The target is SUS1, a transcription and mRNA export factor from Malassezia. The site is mostly helical and combines small or nonpolar side chains with charged and polar ones.

Target sequence: MSDVVSNESCEELLNQLHQRLIATGEWSTLLLHLRRMLEESEWDVQLRQRAEREAQSQDALHLPTLVSKLGPFAQETIPESVREAITAQLRSFLDRNLEDA

Starting nanobody (VHH): QVQLQESGGGLVQPGGSLRLSCTASESLALIFSVGWYRQISGKERELVARIKIFSSKTDYSDSVKGRFTITRDNTKNTVYLQMNSLKRGDTAVYYCNAETPTPLGDEDIWGQGTQVTVSS

Each chain is numbered sequentially, without an antibody numbering scheme. The effect of each swap is inferred from modelled complexes, so structures and outcomes alike are computed, not measured.

At the start, the binder's CDR1 sets L30 against target Q89, and F32 against target L32, H33 and R36. In CDR2, F54 covers target M37, S81 and V82, K52 and S55 meet target E40, and K57 pairs with target E42. In CDR3, E99 and D106 form salt bridges with target R36, while P101 and P103 rest on target T29 and G25. Swaps are always in the binder, and each mutant is compared with the template, the best design so far.

## Mutant 1: P101M and D106E

With P101M and D106E in CDR3, the binder is predicted to grip the target far better. Where proline touched target T29, the longer, flexible methionine reaches H33, M37 and Q89. Glutamate keeps the salt bridge to target R36.

The pose also shifts. Binder A29 and L30 gain target A85 and A88, and the P103 backbone hydrogen-bonds to target T29. Binder F32 leaves target L32, and K52 and S55 lose their hold on target E40. Broader nonpolar contact plausibly helps, but neither swap is tested alone. Both enter the template.

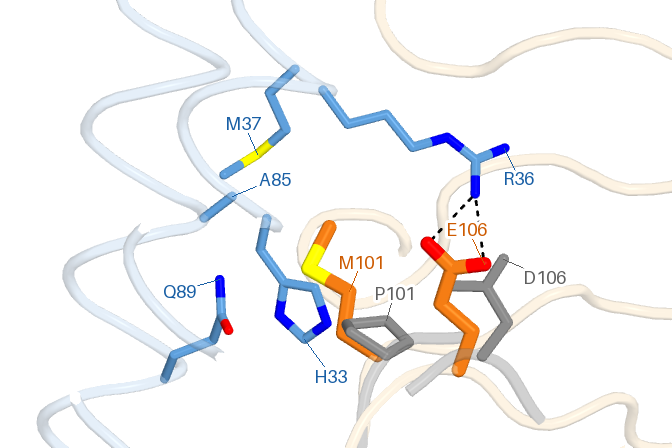
P101M and D106E near target H33, R36, M37 and Q89, with the old binder laid onto the new pose, old side chains gray, new ones orange and target residues blue. Dashes in these pictures mark polar contacts in a single prediction; the discussion ignores those that don't recur across predictions.

## Mutant 2: F32H and K52L

Engineered into the template, F32H and K52L loosen predicted binding. In CDR1, histidine touches and hydrogen-bonds to target R36 and E40, but gives up phenylalanine's contacts with H33 and M37. In CDR2, leucine only grazes target E40, where lysine had no steady partner. Binder E106 gains packing against target R36, while F54 loses target V82. The new hydrogen bonds may not repay the lost nonpolar contact, though either swap could be responsible. Neither is kept.

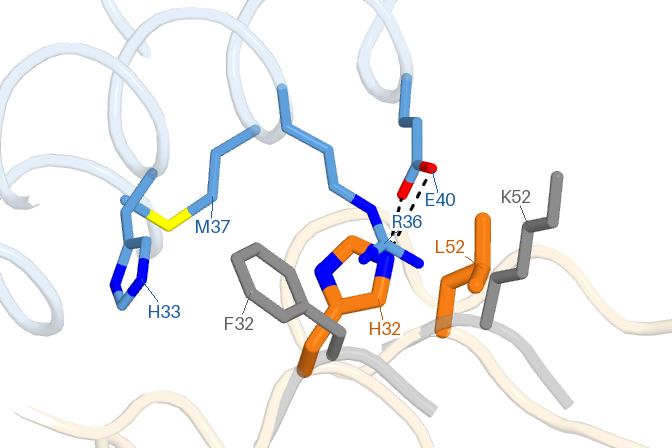
F32H and K52L beside target H33, R36, M37 and E40.

## Mutant 3: G105D

With G105D, the binder is expected to bind much less tightly. This CDR3 glycine hydrogen-bonds through its backbone to target H33. Aspartate makes no lasting contact, and binder A29 loses target A85. Having no side chain, glycine may let the loop bend or approach the helix in a way that aspartate cannot. Glycine stays.

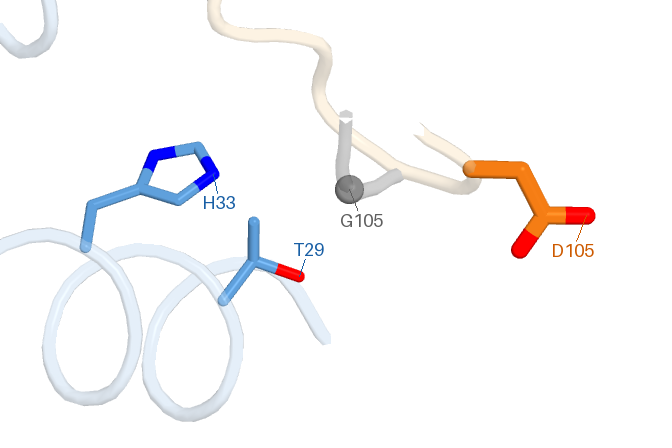
G105D with target T29 and H33.

## Mutant 4: S55Y

The swap S55Y is made in CDR2, and the predicted outcome is a steep decline in binding. Serine only brushes target E40, and the tyrosine mutant cannot be placed reliably on the target. A large ring may not fit at this edge of the site, but there are no dependable contacts to confirm that. The template is unchanged.

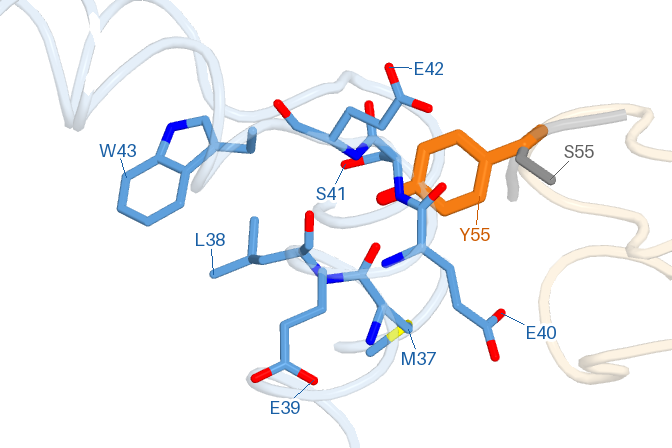
S55Y, laid onto the template's pose, beside target residues M37 to W43.

## Mutant 5: F32Q and G105Q

With F32Q and G105Q, the modelled grip on the target is far worse. In the template, F32 lies against target H33, R36 and M37, and the G105 backbone bonds to H33. The mutant's position is too uncertain to assign contacts. Removing the ring and replacing the glycine could each disturb the fit around target H33. Both swaps are dropped.

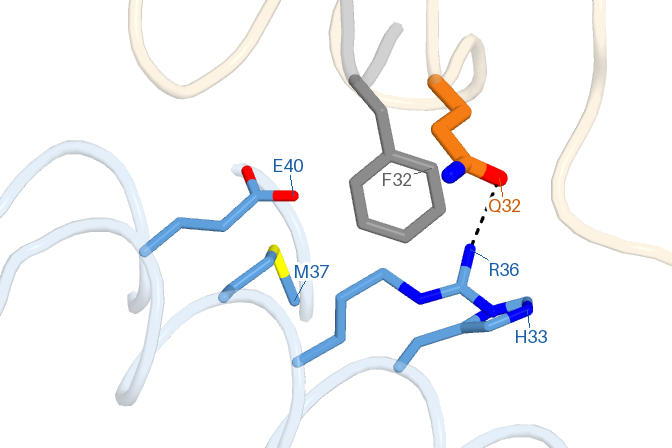
F32Q with target H33, R36, M37 and E40.

## Mutant 6: F54L

Introduced into the template, F54L sharply loosens predicted binding. This CDR2 phenylalanine spans target M37, S81, V82 and A85, and with leucine no convincing arrangement emerges. Since leucine is also nonpolar, the patch probably needs the breadth or flat shape of the ring. F54 is retained.

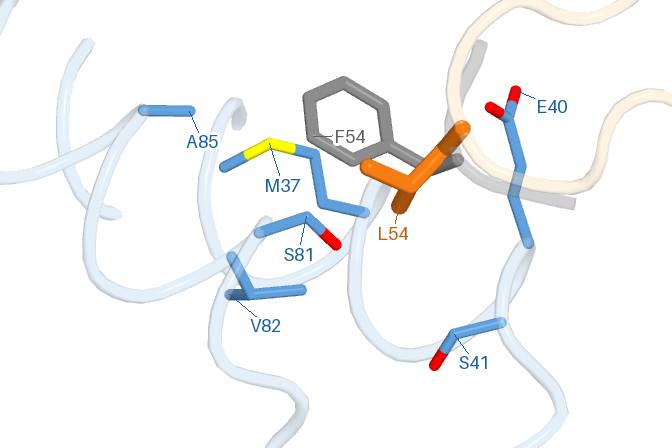
F54L among target M37, S81, V82 and A85.

## Mutant 7: A29M and F54I

With A29M and F54I, the binder is expected to bind less tightly. In CDR1, methionine keeps alanine's contact with target A85 and adds S81. Isoleucine holds target M37, S81 and V82, but trades A85 for E40. Binder K52 and S55 regain target E40, while CDR3 suffers: M101 loses target M37, and P103 loses target R96 and its backbone bond to T29.

The decline fits a preference for a ring at position 54. It is milder than with leucine, but the accompanying A29M obscures why. Neither swap is kept.

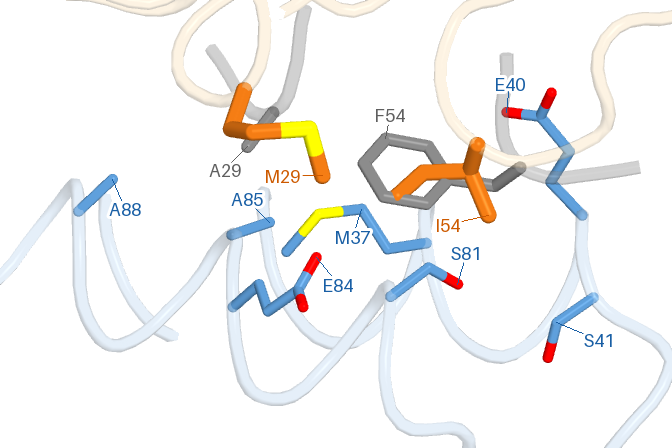
A29M and F54I near target M37, E40, S81 and A85.

## Mutant 8: F32S and S55N

F32S and S55N are made together, and the computed outcome is a large decline in binding. Serine is too short to replace the ring against target H33, R36 and M37, while asparagine alters a residue that hardly reaches target E40. Losing the ring is a plausible cause, but the pose is unreliable and the effects cannot be separated. The template stands.

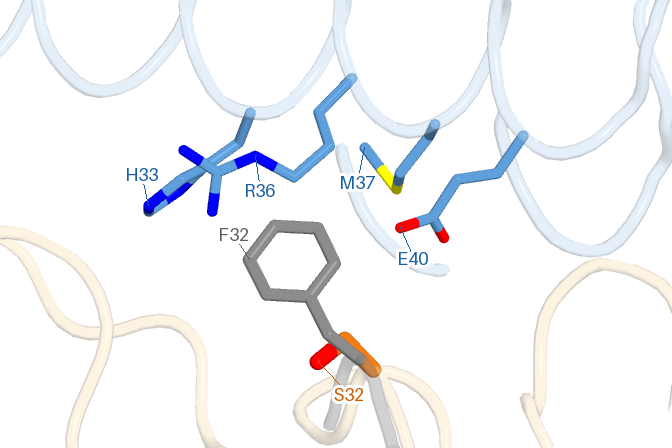
F32S with target H33, R36, M37 and E40.

## Mutant 9: L30F

With L30F in CDR1, the binder is predicted to grip the target better. Leucine touched only target A88, whereas phenylalanine extends across A88, Q89 and S92. A flat ring seems well suited to this stretch of helix, where small side chains leave room. In CDR3, L104 gains target E26, although the P103 backbone loses its bond to target T29. L30F joins the template.

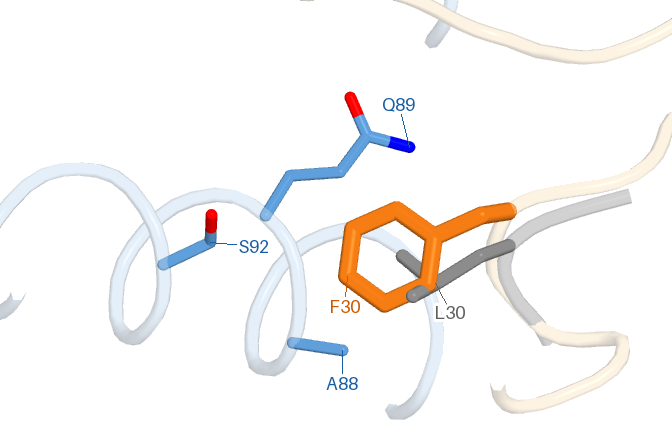
L30F against target A88, Q89 and S92.

## Mutant 10: F30W

Engineered into the new template, F30W greatly loosens predicted binding. Phenylalanine's fit over target A88, Q89 and S92 gives way to an ill-defined complex. The double ring of tryptophan may exceed the available space, so the gain from leucine to phenylalanine does not extend to further bulk. F30 stays.

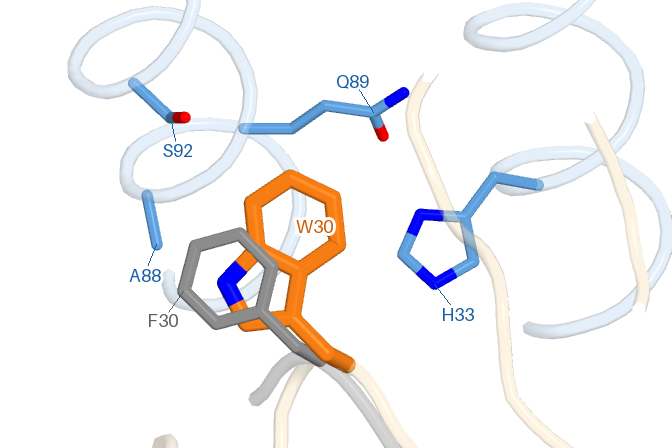
F30W with target H33, A88, Q89 and S92.

## Mutant 11: F30V and M101H

With F30V and M101H, the binder is expected to bind far less tightly. Valine lacks the reach of the ring over target A88, Q89 and S92. Histidine is stiffer and more polar than the methionine lying against target H33 and M37. Either could be costly, and no trustworthy pose is available to distinguish them. Both are discarded.

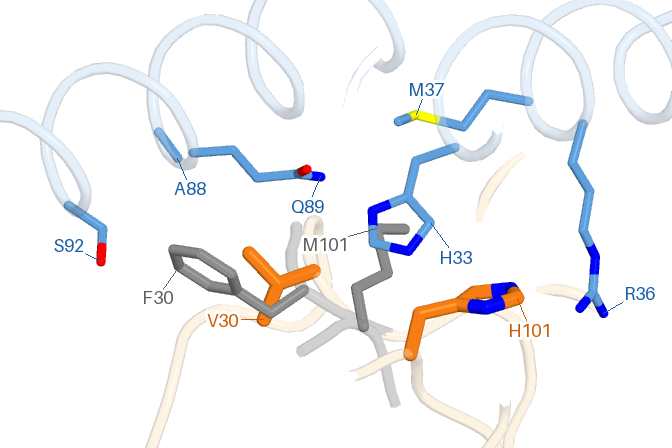
F30V and M101H, laid onto the template's pose, near target H33, M37, A88, Q89 and S92.

## Mutant 12: M101F

The single swap M101F is made, and the predicted outcome is a severe decline in binding. Methionine nestles against target H33 and M37, but the phenylalanine mutant has no well-defined placement. Together with the histidine mutant, this suggests that a slender, flexible chain fits here more readily than a ring. M101 remains.

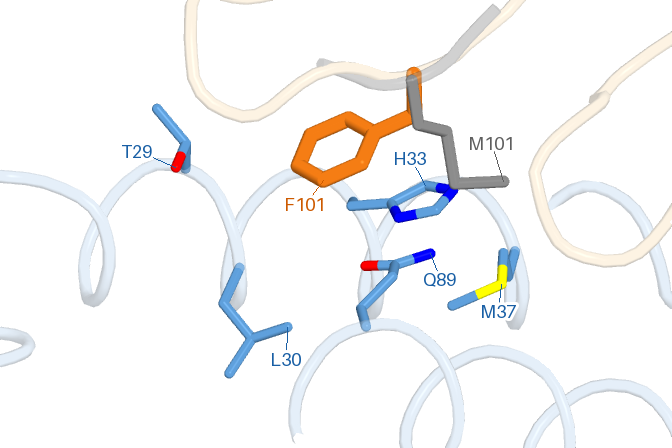
M101F with target T29, H33, M37 and Q89.

## Mutant 13: T102I

With T102I in CDR3, the modelled grip is much worse. Threonine only skims target T29 and H33, yet the isoleucine mutant cannot be positioned with confidence. Such light contacts do not explain the loss, though the hydroxyl or smaller size may support the loop's shape. Threonine is kept.

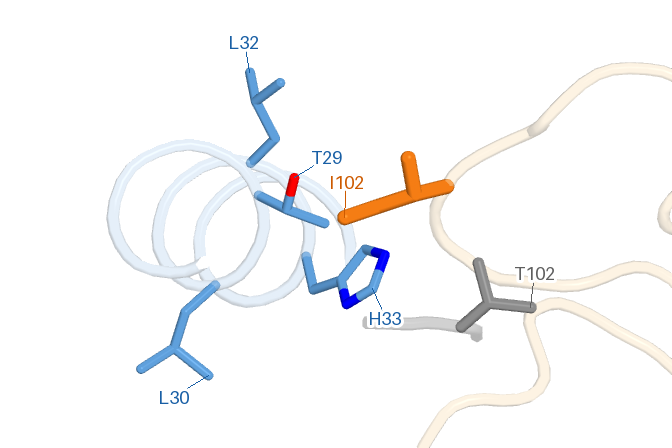
T102I, laid onto the template's pose, beside target T29, L30, L32 and H33.

## Mutant 14: G105M

Placed in the template, G105M loosens predicted binding by a wide margin. Glycine's backbone bond to target H33 disappears, and methionine finds no stable partner. An uncharged residue thus fails as aspartate did, which points to the presence of a side chain, more than its charge, as the problem. The swap is dropped.

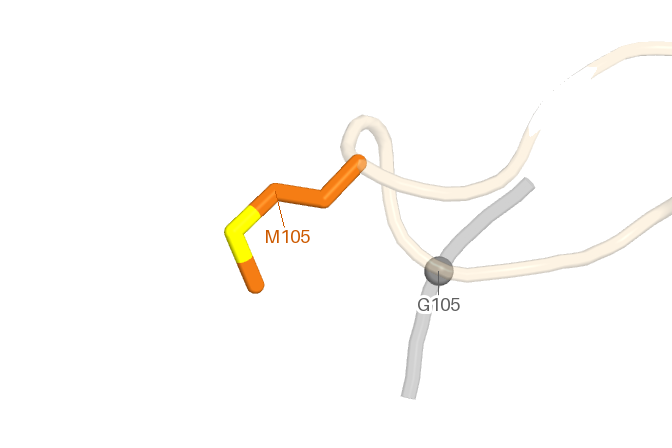
G105M, with the old binder laid onto the new pose.

## Mutant 15: F30L and F32Y

With F30L and F32Y, the binder is expected to bind less tightly. Leucine retreats to target A88, giving up Q89 and S92, and binder L104 loses target E26. Tyrosine keeps the ring's contacts with target H33 and R36, adds M37, and hydrogen-bonds to the backbone and side chain of H33. The binder's T102 backbone also bonds to target H33.

Undoing the favorable L30F may account for the decline, so tyrosine is not shown to be harmful in itself. Neither swap is carried forward.

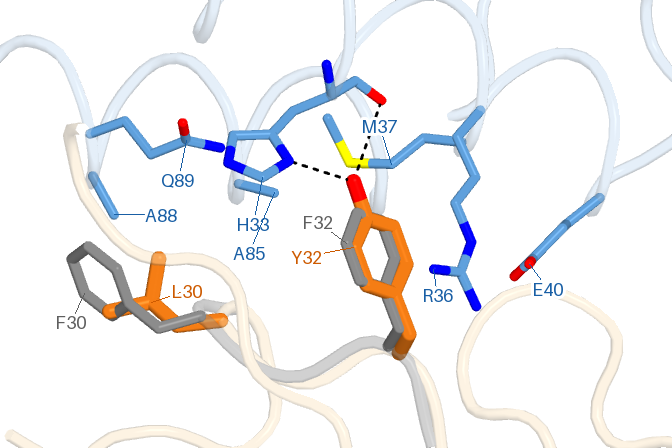
F30L and F32Y near target H33, R36, M37, A88 and Q89.

## Mutant 16: G105V

The swap G105V is made, and the computed outcome is a large decline in binding. Valine loses the backbone bond to target H33 without forming a steady contact, and neighboring L104 loses target E26. Charged, long and branched replacements all fare poorly, consistent with a loop that needs glycine's flexibility or small size. The template is unchanged.

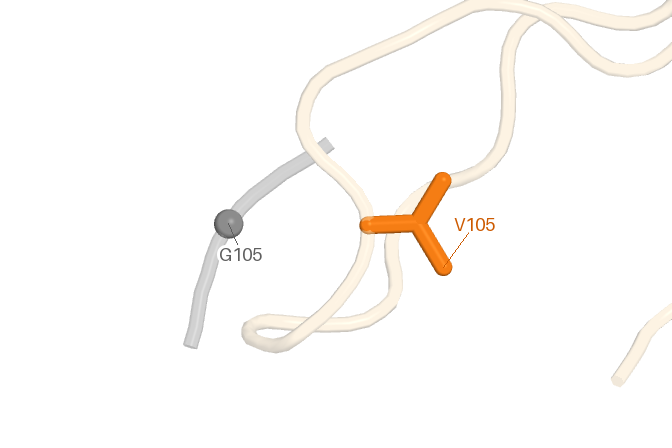
G105V, with the old binder laid onto the new pose.

## What the predictions favor

The best design is mutant 9, which carries L30F, P101M and D106E. It is predicted to bind far better than the starting nanobody, although its modelled interface is only moderately certain.

Final sequence: QVQLQESGGGLVQPGGSLRLSCTASESLAFIFSVGWYRQISGKERELVARIKIFSSKTDYSDSVKGRFTITRDNTKNTVYLQMNSLKRGDTAVYYCNAETMTPLGEEDIWGQGTQVTVSS

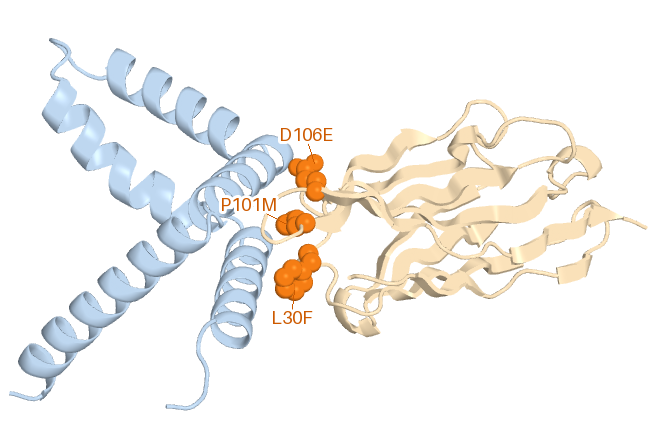
The whole final complex, with the target pale blue, the binder pale orange and side chains that differ from the start as orange spheres.

The predictions favor closely fitted nonpolar side chains on the binder: phenylalanine at 30 over target A88, Q89 and S92, phenylalanine at 54 over target M37, S81, V82 and A85, and flexible methionine at 101 against target H33 and M37. An aromatic ring at 32 appears to suit target H33 and R36, though that position is never changed alone. Glycine is favored at 105, where the backbone bonds to target H33.

Salt bridges from binder E99 and E106 to target R36, and from binder K57 to target E42, complete the modelled interface, but their necessity is untested. The predictions argue against replacing G105, shrinking F30 or F54, and putting tryptophan at 30 or a ring at 101. They also disfavor tyrosine at 55 and isoleucine at 102, so a residue that scarcely touches this target is not necessarily free to grow.